# Antibody variants against a helix and loops of Immunity protein 32

This site on bacterial Immunity protein 32 mixes nonpolar side chains with charges of both signs, across a helix and nearby loops. An antibody must cover the hydrophobic patches while compensating any polar groups it removes from water. None of these antibodies has been made or assayed, and both structures and binding effects are predictions.

Target sequence: MILTVELEKAEHPGVALCFDREGLDLLIAKLETLRNRPDHMHLMTPSWAGDALNEEKEGGERYEIVKSLRLVRVP

Starting antibody variable domains: VH: QVQLVQSGAEVKKPGASVKVSCKGSGYTFTKFLIHWVRQAPGQRLEWIGEILPYDADTKYNQKFKGRVTLTVDISASTAYMELSSLRSEDTAVYYCARDGYGIPADIWGQGTLVTVSS VL: DVVMTQSPLSLPVTPGEPASISCRSSQSLQFSEDENFLNWYLQKPGQSPQLLIYGASNRASGVPDRFSGSGSGTDFTLKISRVEAEDVGVYYCMQGLKLPFTFGQGTKVEIK

Predicted complex (target, then binder):
């Protein structure tokens, strides 16, 4: 399963959300729980005591791994 | 049609454990939260916890922390609730319930009576 | 925990007459201007609970239009415009905003 959050090393940085089919399905399942109940949800790499995000980046040299993603449903 | 079918009634002694099953059919089992709720005789419904079958992510009511374990067997489309160190006040009907898309706890199992007596 | 309080706890009704059940929460269930995380369930005799209303006012699939929900924040109401014999059972409100989810005491609706 691949699910990563990666920050572009640039003057105007972008964020890439990278996933294979299984990672896509996990992300969708997490988002559906927030449709039914507002919450603050943390997806983290193993180095941050999580298991939803991978530690190994998918992007090239100009990208770096982000170790924590917070999904927040706001009013 | 969407169904949740639970295991049969159980009689247990104080200090024992019980494991109730909840089999889902008619939908994609992995995509929807399964809640566990109980109802003791003459008492209001009480939420025990939830599990997302896709990754087995769980949340528990702190009242049951350390005594309840929620698990899934994805290949069998079945969720499980195990309650340990049973007491007489754990005598209740135990329900599983599934969320739907944008609709919380929309489908319920038939319930499983657990009786704890000496 | 969010405390949910229903009234009345017992509601004898005559068929064809309206009925109204109140539910009050100890904390606001209003997440946004249009969203209140309050559900209503009916538990008919010998059955598991069934969802009637979610989000304070949305009828679940297959629920007759004689059932309606209203309210916001901390005060909510379930109305049955004309009670039928099949409507007997215990009605529960539930808050689904903050864990642990919590239920009201129940309102027993019965034919007098």
């Amino acid at each position: 399963m691949i699910l990563t959050v990666e920050l572009e090393k640039a003057e105007h940085p972008g964020v890439a959300l990278c996933f294979d089919r299984e990672g896509l399905d996990l992300l969708i399942a997490k988002l559906e729980t927030l449709r039914n109940r507002p919450d603050h949800m943390h997806l983290m790499t193993p180095s941050w005591a999580g298991d939803a995000l991978n530690e190994e980046k998918e992007g090239g040299e100009r990208y770096e791994i982000v170790k924590s993603l917070r999904l927040v449903r706001v009013p | 049609q969407v169904q949740l079918v639970q295991s049969g009634a159980e009689v247990k002694k104080p200090g024992a454990s019980v494991k109730v099953s909840c089999k889902g059919s008619g939908y994609t089992f992995t995509k929807f939260l399964i809640h566990w709720v109980r109802q003791a005789p003459g008492q209001r419904l009480e939420w025990i916890g939830e599990i997302l079958p896709y990754d087995a992510d769980t949340k528990y009511n702190q009242k049951f922390k350390g005594r309840v374990t929620l698990t899934v067997d994805i290949s069998a489309s079945t969720a499980y609730m195990e309650l340990s160190s049973l007491r007489s006040e754990d005598t209740a009907v135990y329900y599983c319930a599934r969320d739907g898309y944008g609709i919380p706890a929309d489908i319920w199992g038939q319930g499983t009576l657990v009786t704890v007596s000496s | 925990d969010v405390v949910m309080t229903q009234s009345p706890l017992s509601l004898p009704v005559t068929p064809g007459e309206p009925a109204s059940i109140s539910c009050r929460s100890s904390q606001s269930l209003q997440f946004s201007e249009d969203e209140n995380f309050l559900n209503w369930y009916l538990q008919k005799p010998g059955q598991s609970p069934q969802l009637l209303i979610y989000g304070a006012s949305n009828r679940a699939s297959g629920v007759p239009d004689r059932f309606s929900g209203s309210g916001s924040g901390t005060d909510f109401t379930l109305k049955i415009s004309r009670v039928e014999a099949e409507d007997v059972g215990v009605y529960y409100c539930m808050q689904g905003l903050k864990l642990p989810f919590t239920f009201g005491q129940g309102t027993k609706v019965e034919i007098k």

Numbering is sequential along each chain and follows no antibody convention. Each variant is made from, and compared with, the best design so far, called the parent.

## Charged contacts and the helix flank

Variant 1 changes heavy-chain aspartate 57 to glycine and light-chain glutamate 35 to aspartate. The predicted effect is a decrease in binding. In the parent, these residues form salt bridges with target Lys30 and Arg73, respectively. The variant cannot be placed reliably on the target, and this comparison does not separate the mutations.

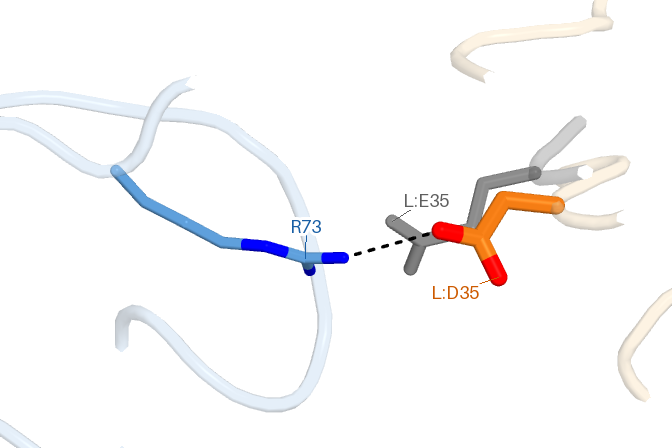
Light-chain glutamate 35 to aspartate beside target Arg73, with the old side chain gray, the new one orange and the target blue. The close-ups each come from a single predicted structure, whose polar contacts are dashed; some don't hold up in repeat predictions, and the text doesn't count them.

Variant 2 changes heavy-chain lysine 31 to arginine and heavy-chain tyrosine 101 to proline. Against the parent, it is predicted to be a better binder. Lys31 only grazes target Ala29, whereas Arg31 lies against target Ile28 and Glu32. Pro101 trades the tyrosine's packing against target Glu32 for glancing contact with Glu32, Arg35 and Asn36. Heavy-chain Phe32 now meets target Glu32, and heavy-chain Lys59 pairs with target Asp39. Arginine's reach or proline's rigidity could be responsible, and both mutations are carried forward.

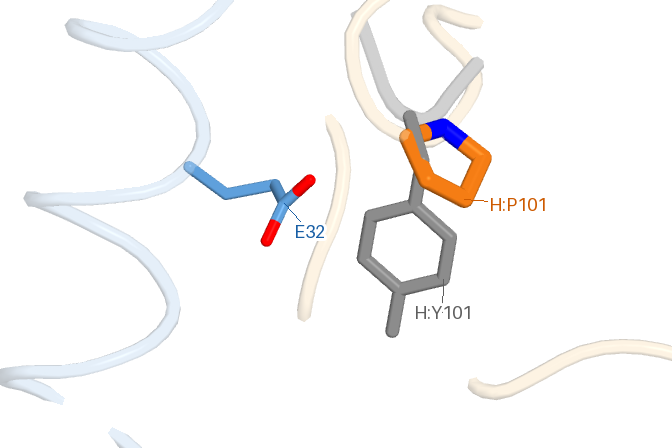
Heavy-chain tyrosine 101 to proline, beside target Glu32.

Variant 3 changes light-chain glutamate 35 to tryptophan, and the complex is expected to form far less readily. A bulky, neutral indole in CDR-L1 cannot replace the salt bridge to target Arg73. That loss is a plausible cause, although no dependable bound structure emerges.

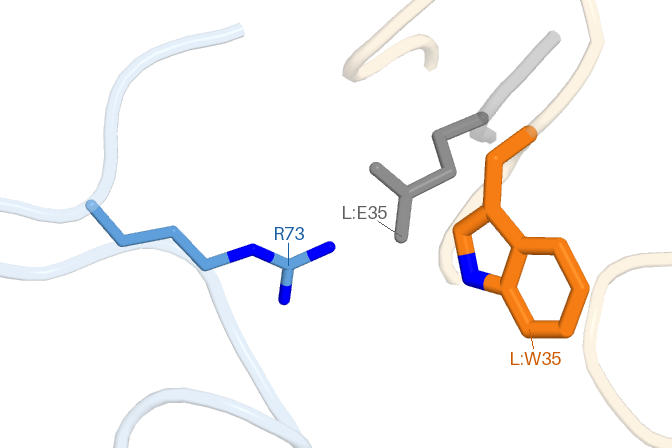
Light-chain glutamate 35 to tryptophan, beside target Arg73.

## The helix face and its C-terminal end

Variant 4 changes heavy-chain leucine 52 to phenylalanine, and computed binding decreases. Either CDR-H2 residue rests on target Ala29, Lys30 and Thr33. However, heavy-chain Arg31 loses target Ile28 and Glu32, and heavy-chain Tyr54 loses target Asp25. The larger ring may prevent its neighbours from settling against the helix.

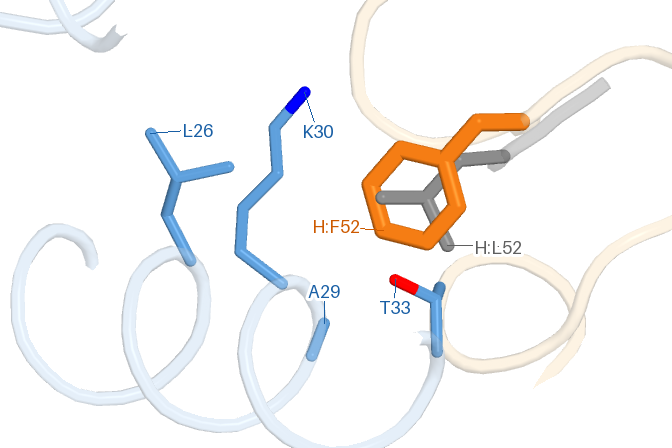
Heavy-chain leucine 52 to phenylalanine, with target Leu26, Ala29, Lys30 and Thr33.

Variant 5, heavy-chain glycine 102 to glutamine, is predicted to bind more poorly than the parent. This CDR-H3 position keeps its backbone hydrogen bond to target Asn36 and adds packing against Arg35, while heavy-chain Arg31 loses target Glu32. The added contact apparently comes at a cost to the surrounding fit.

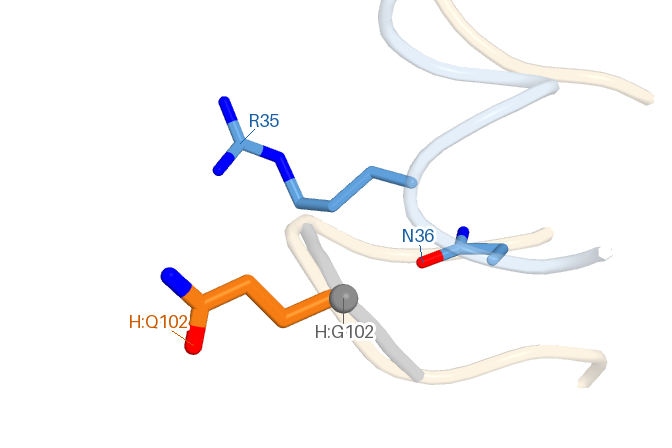
Heavy-chain glycine 102 to glutamine, with target Arg35 and Asn36.

Variant 6 changes heavy-chain glycine 100 to threonine and light-chain leucine 99 to asparagine. With both, the complex is expected to form less readily. Thr100 preserves the backbone hydrogen bond to target Asn36, but Asn99 gives up the leucine's packing against target Arg37, which light-chain Phe37 now meets. Heavy-chain Arg31 and Phe32 also lose their helix contacts. Either mutation could be responsible.

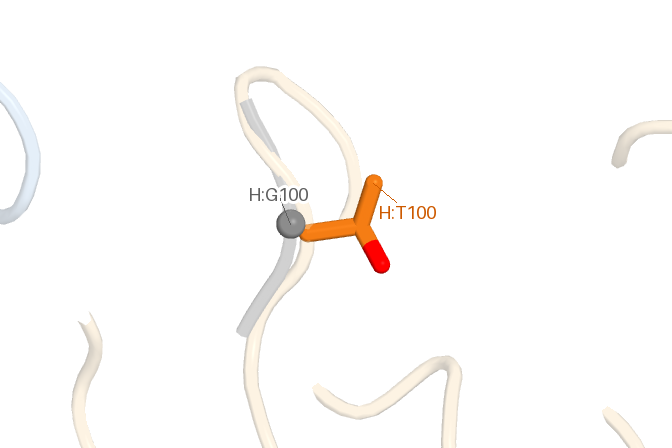
Heavy-chain glycine 100 to threonine, with no target residue near enough to draw.

Variant 7 changes light-chain leucine 99 to threonine, with essentially no predicted change in binding. The smaller CDR-L3 residue only brushes target Arg37, but light-chain Phe37 gains contact with that arginine and may compensate. The parent is retained.

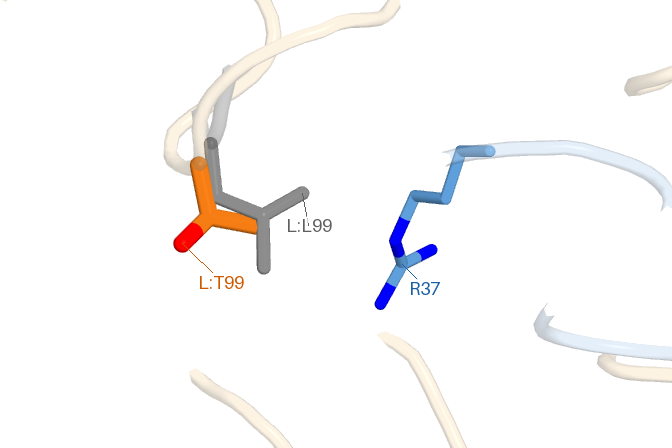
Light-chain leucine 99 to threonine, beside target Arg37.

## The CDR-H2 and CDR-L1 margins

Variant 8, heavy-chain aspartate 57 to serine, is predicted to make a better binder than the parent. A salt bridge to target Lys30 gives way to marginal contact, so the contacts do not explain the gain. Heavy-chain Asp55 already pairs with that lysine, and another carboxylate nearby may cost more in desolvation and repulsion than it returns. Ser57 is carried forward.

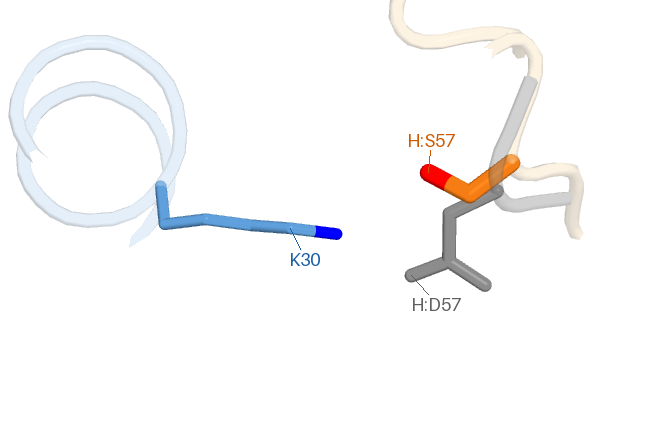
Heavy-chain aspartate 57 to serine, beside target Lys30.

Variant 9 changes light-chain serine 32 to tyrosine, and the complex is expected to form less readily. Both residues lie against target Pro75, leaving the decline unexplained by contacts. Aromatic rings often stack well on proline, but no benefit is apparent here.

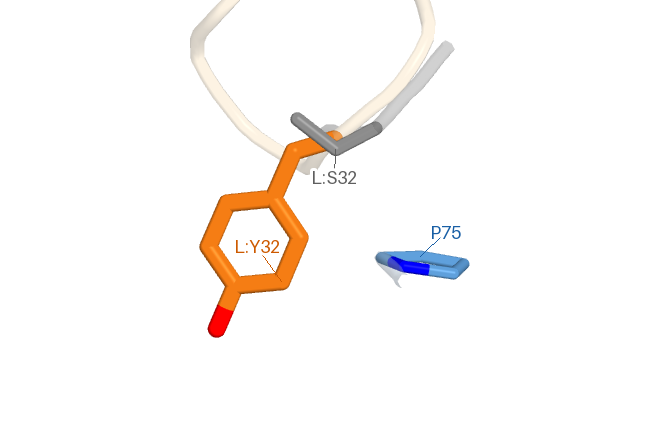
Light-chain serine 32 to tyrosine, beside target Pro75.

## Around target Asn36 and Arg73

Variant 10 changes heavy-chain phenylalanine 32 to threonine and heavy-chain glycine 100 to asparagine. The predicted result is a large decrease in binding. Thr32 lacks the ring's contact with target Glu32, while Asn100 keeps the backbone bond to target Asn36. Heavy-chain Arg31 and Pro104 also lose packing, and new contacts elsewhere evidently do not compensate. Neither mutation's share is isolated.

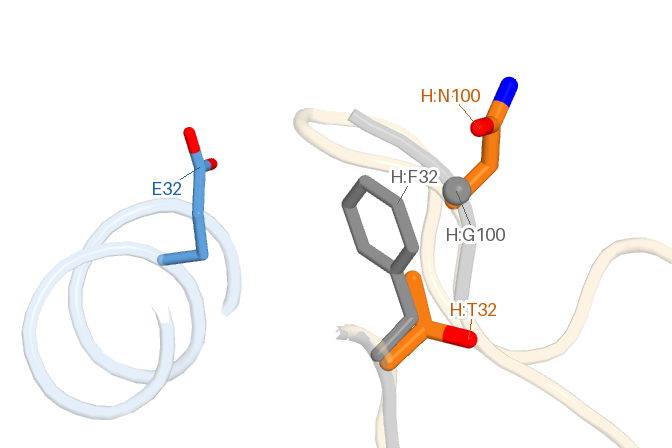
Heavy-chain glycine 100 to asparagine and phenylalanine 32 to threonine, with target Glu32.

Variant 11, heavy-chain glycine 100 to aspartate, is predicted to leave a far poorer binder than the parent. The backbone bond to target Asn36 persists, yet heavy-chain Arg31 loses target Ile28 and Glu32, and heavy-chain Phe32 also loses Glu32. Glycine may permit a loop shape or close fit that a side chain disturbs, with effects reaching CDR-H1.

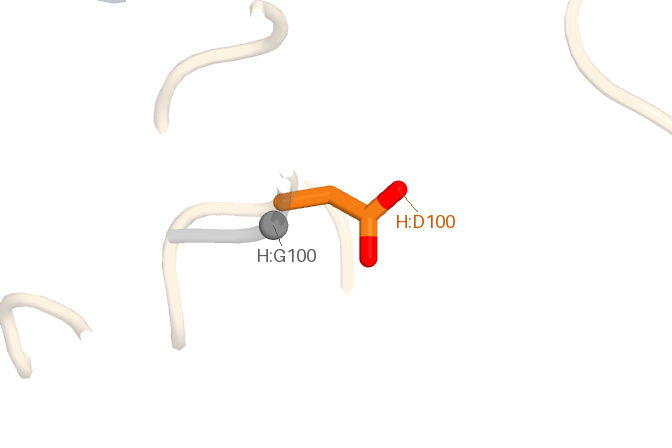
Heavy-chain glycine 100 to aspartate, with no target residue within drawing range.

Variant 12 changes light-chain glutamate 35 to isoleucine, and the complex is expected to form much less readily. Its bound arrangement is uncertain, but isoleucine cannot form the salt bridge to target Arg73. The similar outcome with differently shaped tryptophan points to the missing charge.

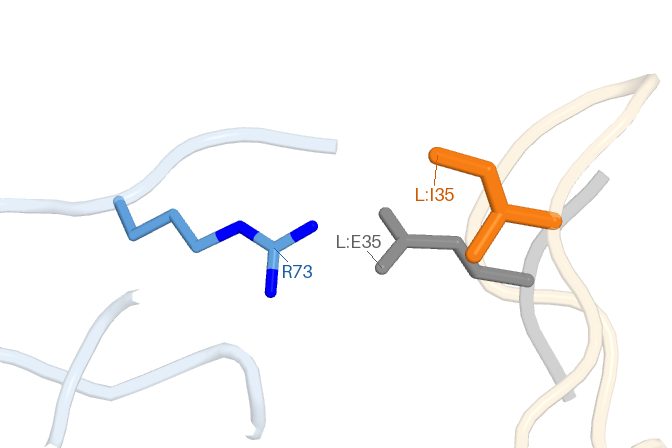
Light-chain glutamate 35 to isoleucine, beside target Arg73.

## The N-terminal part of the helix

Variant 13 changes heavy-chain aspartate 55 to leucine, and modelled binding decreases. Leucine retains contact with target Leu26 and reaches target Asp51 and Ala52, but forfeits the salt bridge to Lys30. With serine already at heavy-chain position 57, the lysine loses its remaining acidic partner in CDR-H2, which probably outweighs the extra packing.

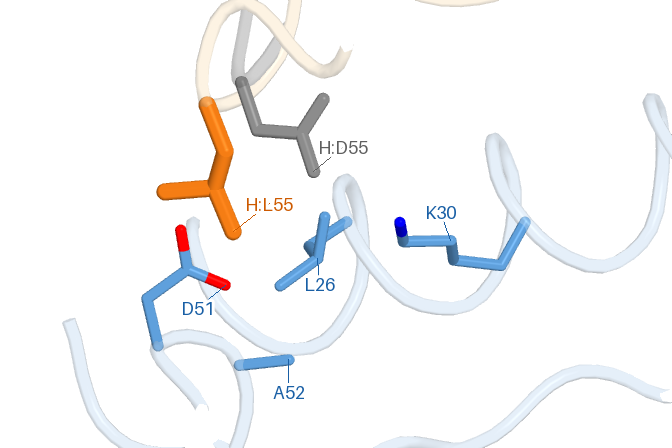
Heavy-chain aspartate 55 to leucine, with target Leu26, Lys30, Asp51 and Ala52.

Variant 14, heavy-chain tyrosine 54 to isoleucine, is predicted to bind better than the parent. Isoleucine gives up a hydrogen bond to the backbone of target Glu22, keeps contact with Asp25 and Leu26, and adds Ala29. A compact, branched side chain may suit this largely nonpolar patch, while water could replace the lost bond at little cost. Ile54 is carried forward.

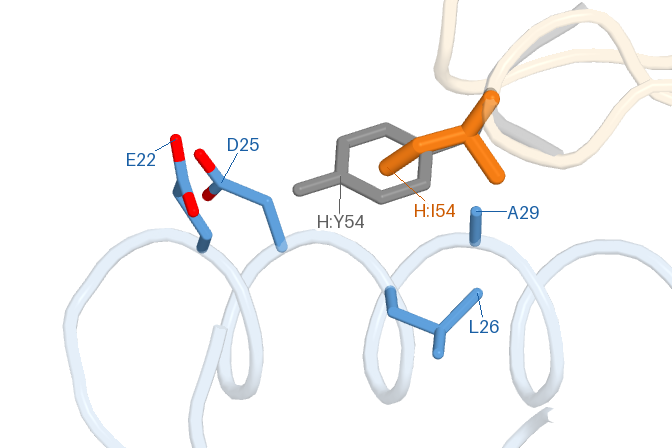
Heavy-chain tyrosine 54 to isoleucine, with target Glu22, Asp25, Leu26 and Ala29.

## The helix and its junction with the following loop

Variant 15 changes heavy-chain aspartate 99 to lysine and light-chain phenylalanine 101 to arginine. With both, the complex is expected to form far less readily. In the parent, Asp99 packs against and hydrogen-bonds to target Asn36, and Phe101 skims target Arg37. Added positive charge near that arginine could be repulsive, but no reliable structure is available and the mutations are not separated.

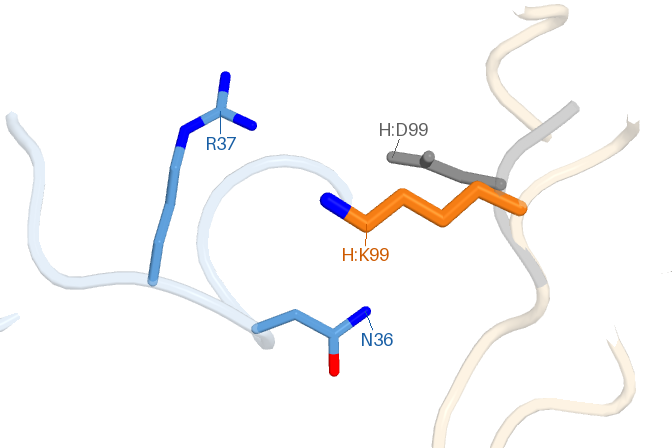
Heavy-chain aspartate 99 to lysine, with target Asn36 and Arg37.

Variant 16 changes heavy-chain glycine 100 to leucine, and predicted binding falls sharply. The backbone bond again survives, but packing is lost between heavy-chain Arg31 and target Glu32, and between heavy-chain Asp99 and target Asn36. Gains at target Lys30 and Arg37 do not offset this. Since nonpolar and charged replacements both fare badly, the likely requirement is the absence of a side chain.

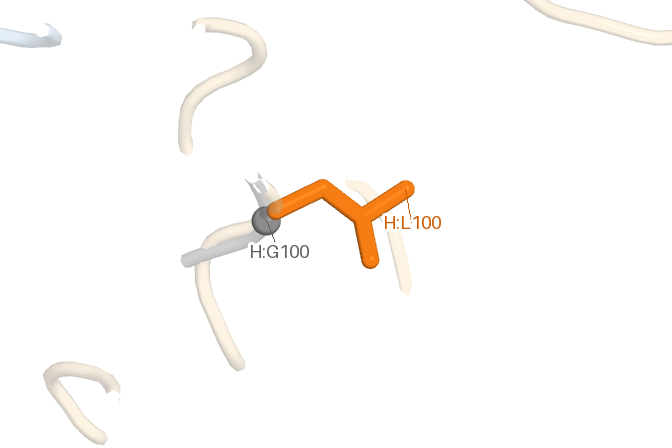
Heavy-chain glycine 100 to leucine, with no target residue close enough to show.

Variant 17 changes heavy-chain leucine 52 to phenylalanine and light-chain leucine 99 to glutamate. Against the parent, it is predicted to be a much poorer binder. Phe52 keeps the leucine's helix contacts, while heavy-chain Arg31 and Phe32 lose theirs. Glu99 replaces packing against target Arg37 with a salt bridge, but also approaches the negative charge of target Asp39. Phe52 alone is unfavorable in an earlier parent, and this repulsion may add to its penalty.

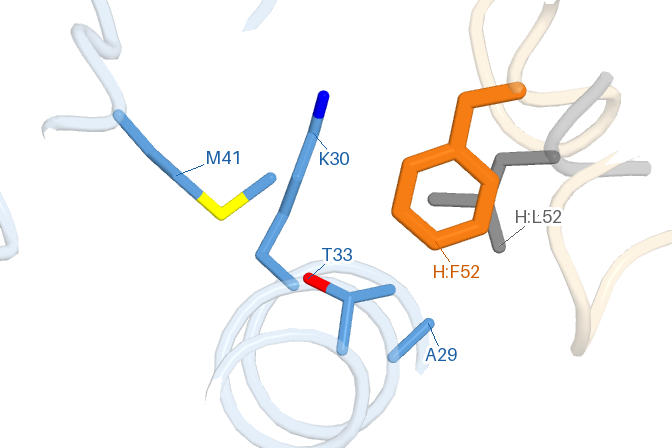
Heavy-chain leucine 52 to phenylalanine, with target Ala29, Lys30, Thr33 and Met41.

Variant 18 changes heavy-chain proline 104 to serine, and the complex is expected to form about as readily. Packing against target Asn36 diminishes here and at heavy-chain Asp99, while light-chain Phe101 gains contact with target Arg37. These shifts may balance or simply matter little. The parent is retained.

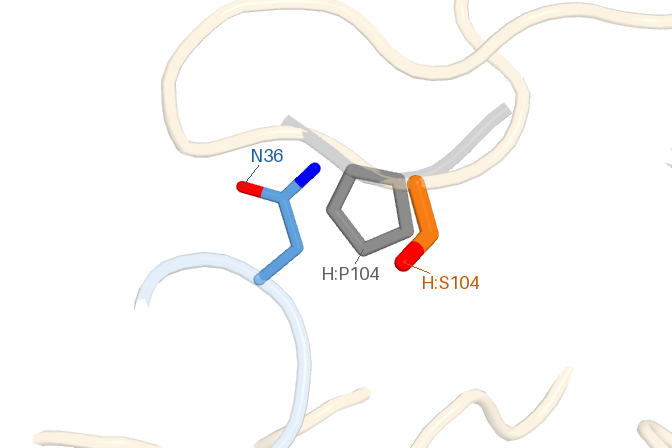
Heavy-chain proline 104 to serine, beside target Asn36.

## The interface as a whole

The best design overall is variant 14, predicted to bind far better than the start and modelled with a confident interface. It carries heavy-chain lysine 31 to arginine, tyrosine 54 to isoleucine, aspartate 57 to serine and tyrosine 101 to proline.

Final sequence: VH: QVQLVQSGAEVKKPGASVKVSCKGSGYTFTRFLIHWVRQAPGQRLEWIGEILPIDASTKYNQKFKGRVTLTVDISASTAYMELSSLRSEDTAVYYCARDGPGIPADIWGQGTLVTVSS VL: DVVMTQSPLSLPVTPGEPASISCRSSQSLQFSEDENFLNWYLQKPGQSPQLLIYGASNRASGVPDRFSGSGSGTDFTLKISRVEAEDVGVYYCMQGLKLPFTFGQGTKVEIK

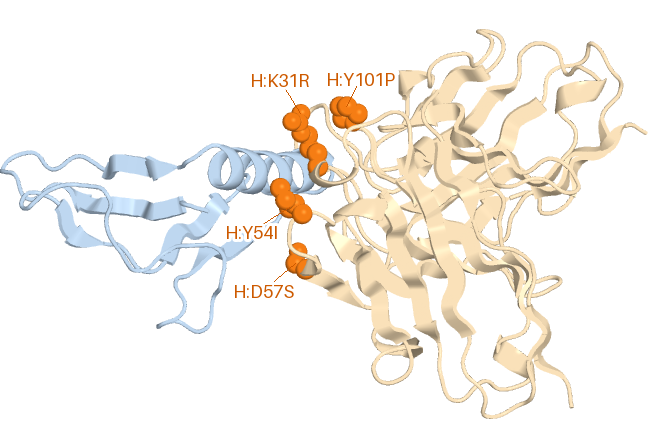
The final complex, with the target pale blue, the antibody pale orange and side chains that differ from the start as orange spheres.

Along the target helix, the predictions favor aliphatic heavy-chain Leu52 and Ile54 over the aromatic alternatives tried, with Asp55 to pair with target Lys30 and a small, neutral serine at position 57. Heavy-chain Arg31 and Pro101 are favored as a pair. Target Asn36 is held by heavy-chain Asp99 and the CDR-H3 backbone, where glycine is preferred at position 102 and especially at 100.

Over the target loops, the predictions favor light-chain Glu35 opposite Arg73. Light-chain Phe31, Phe37 and Leu97 supply nonpolar cover for target Pro38, and heavy-chain Glu50 pairs with target Arg37, although no variant tests these positions. Light-chain position 99 tolerates threonine, and heavy-chain position 104 tolerates serine.

The predictions argue against replacing those CDR-H3 glycines, adding bulk at heavy-chain position 52 or light-chain position 32, and leaving target Lys30 or Arg73 without an acidic partner. More tentatively, they also disfavor added charge of either sign around target Arg37.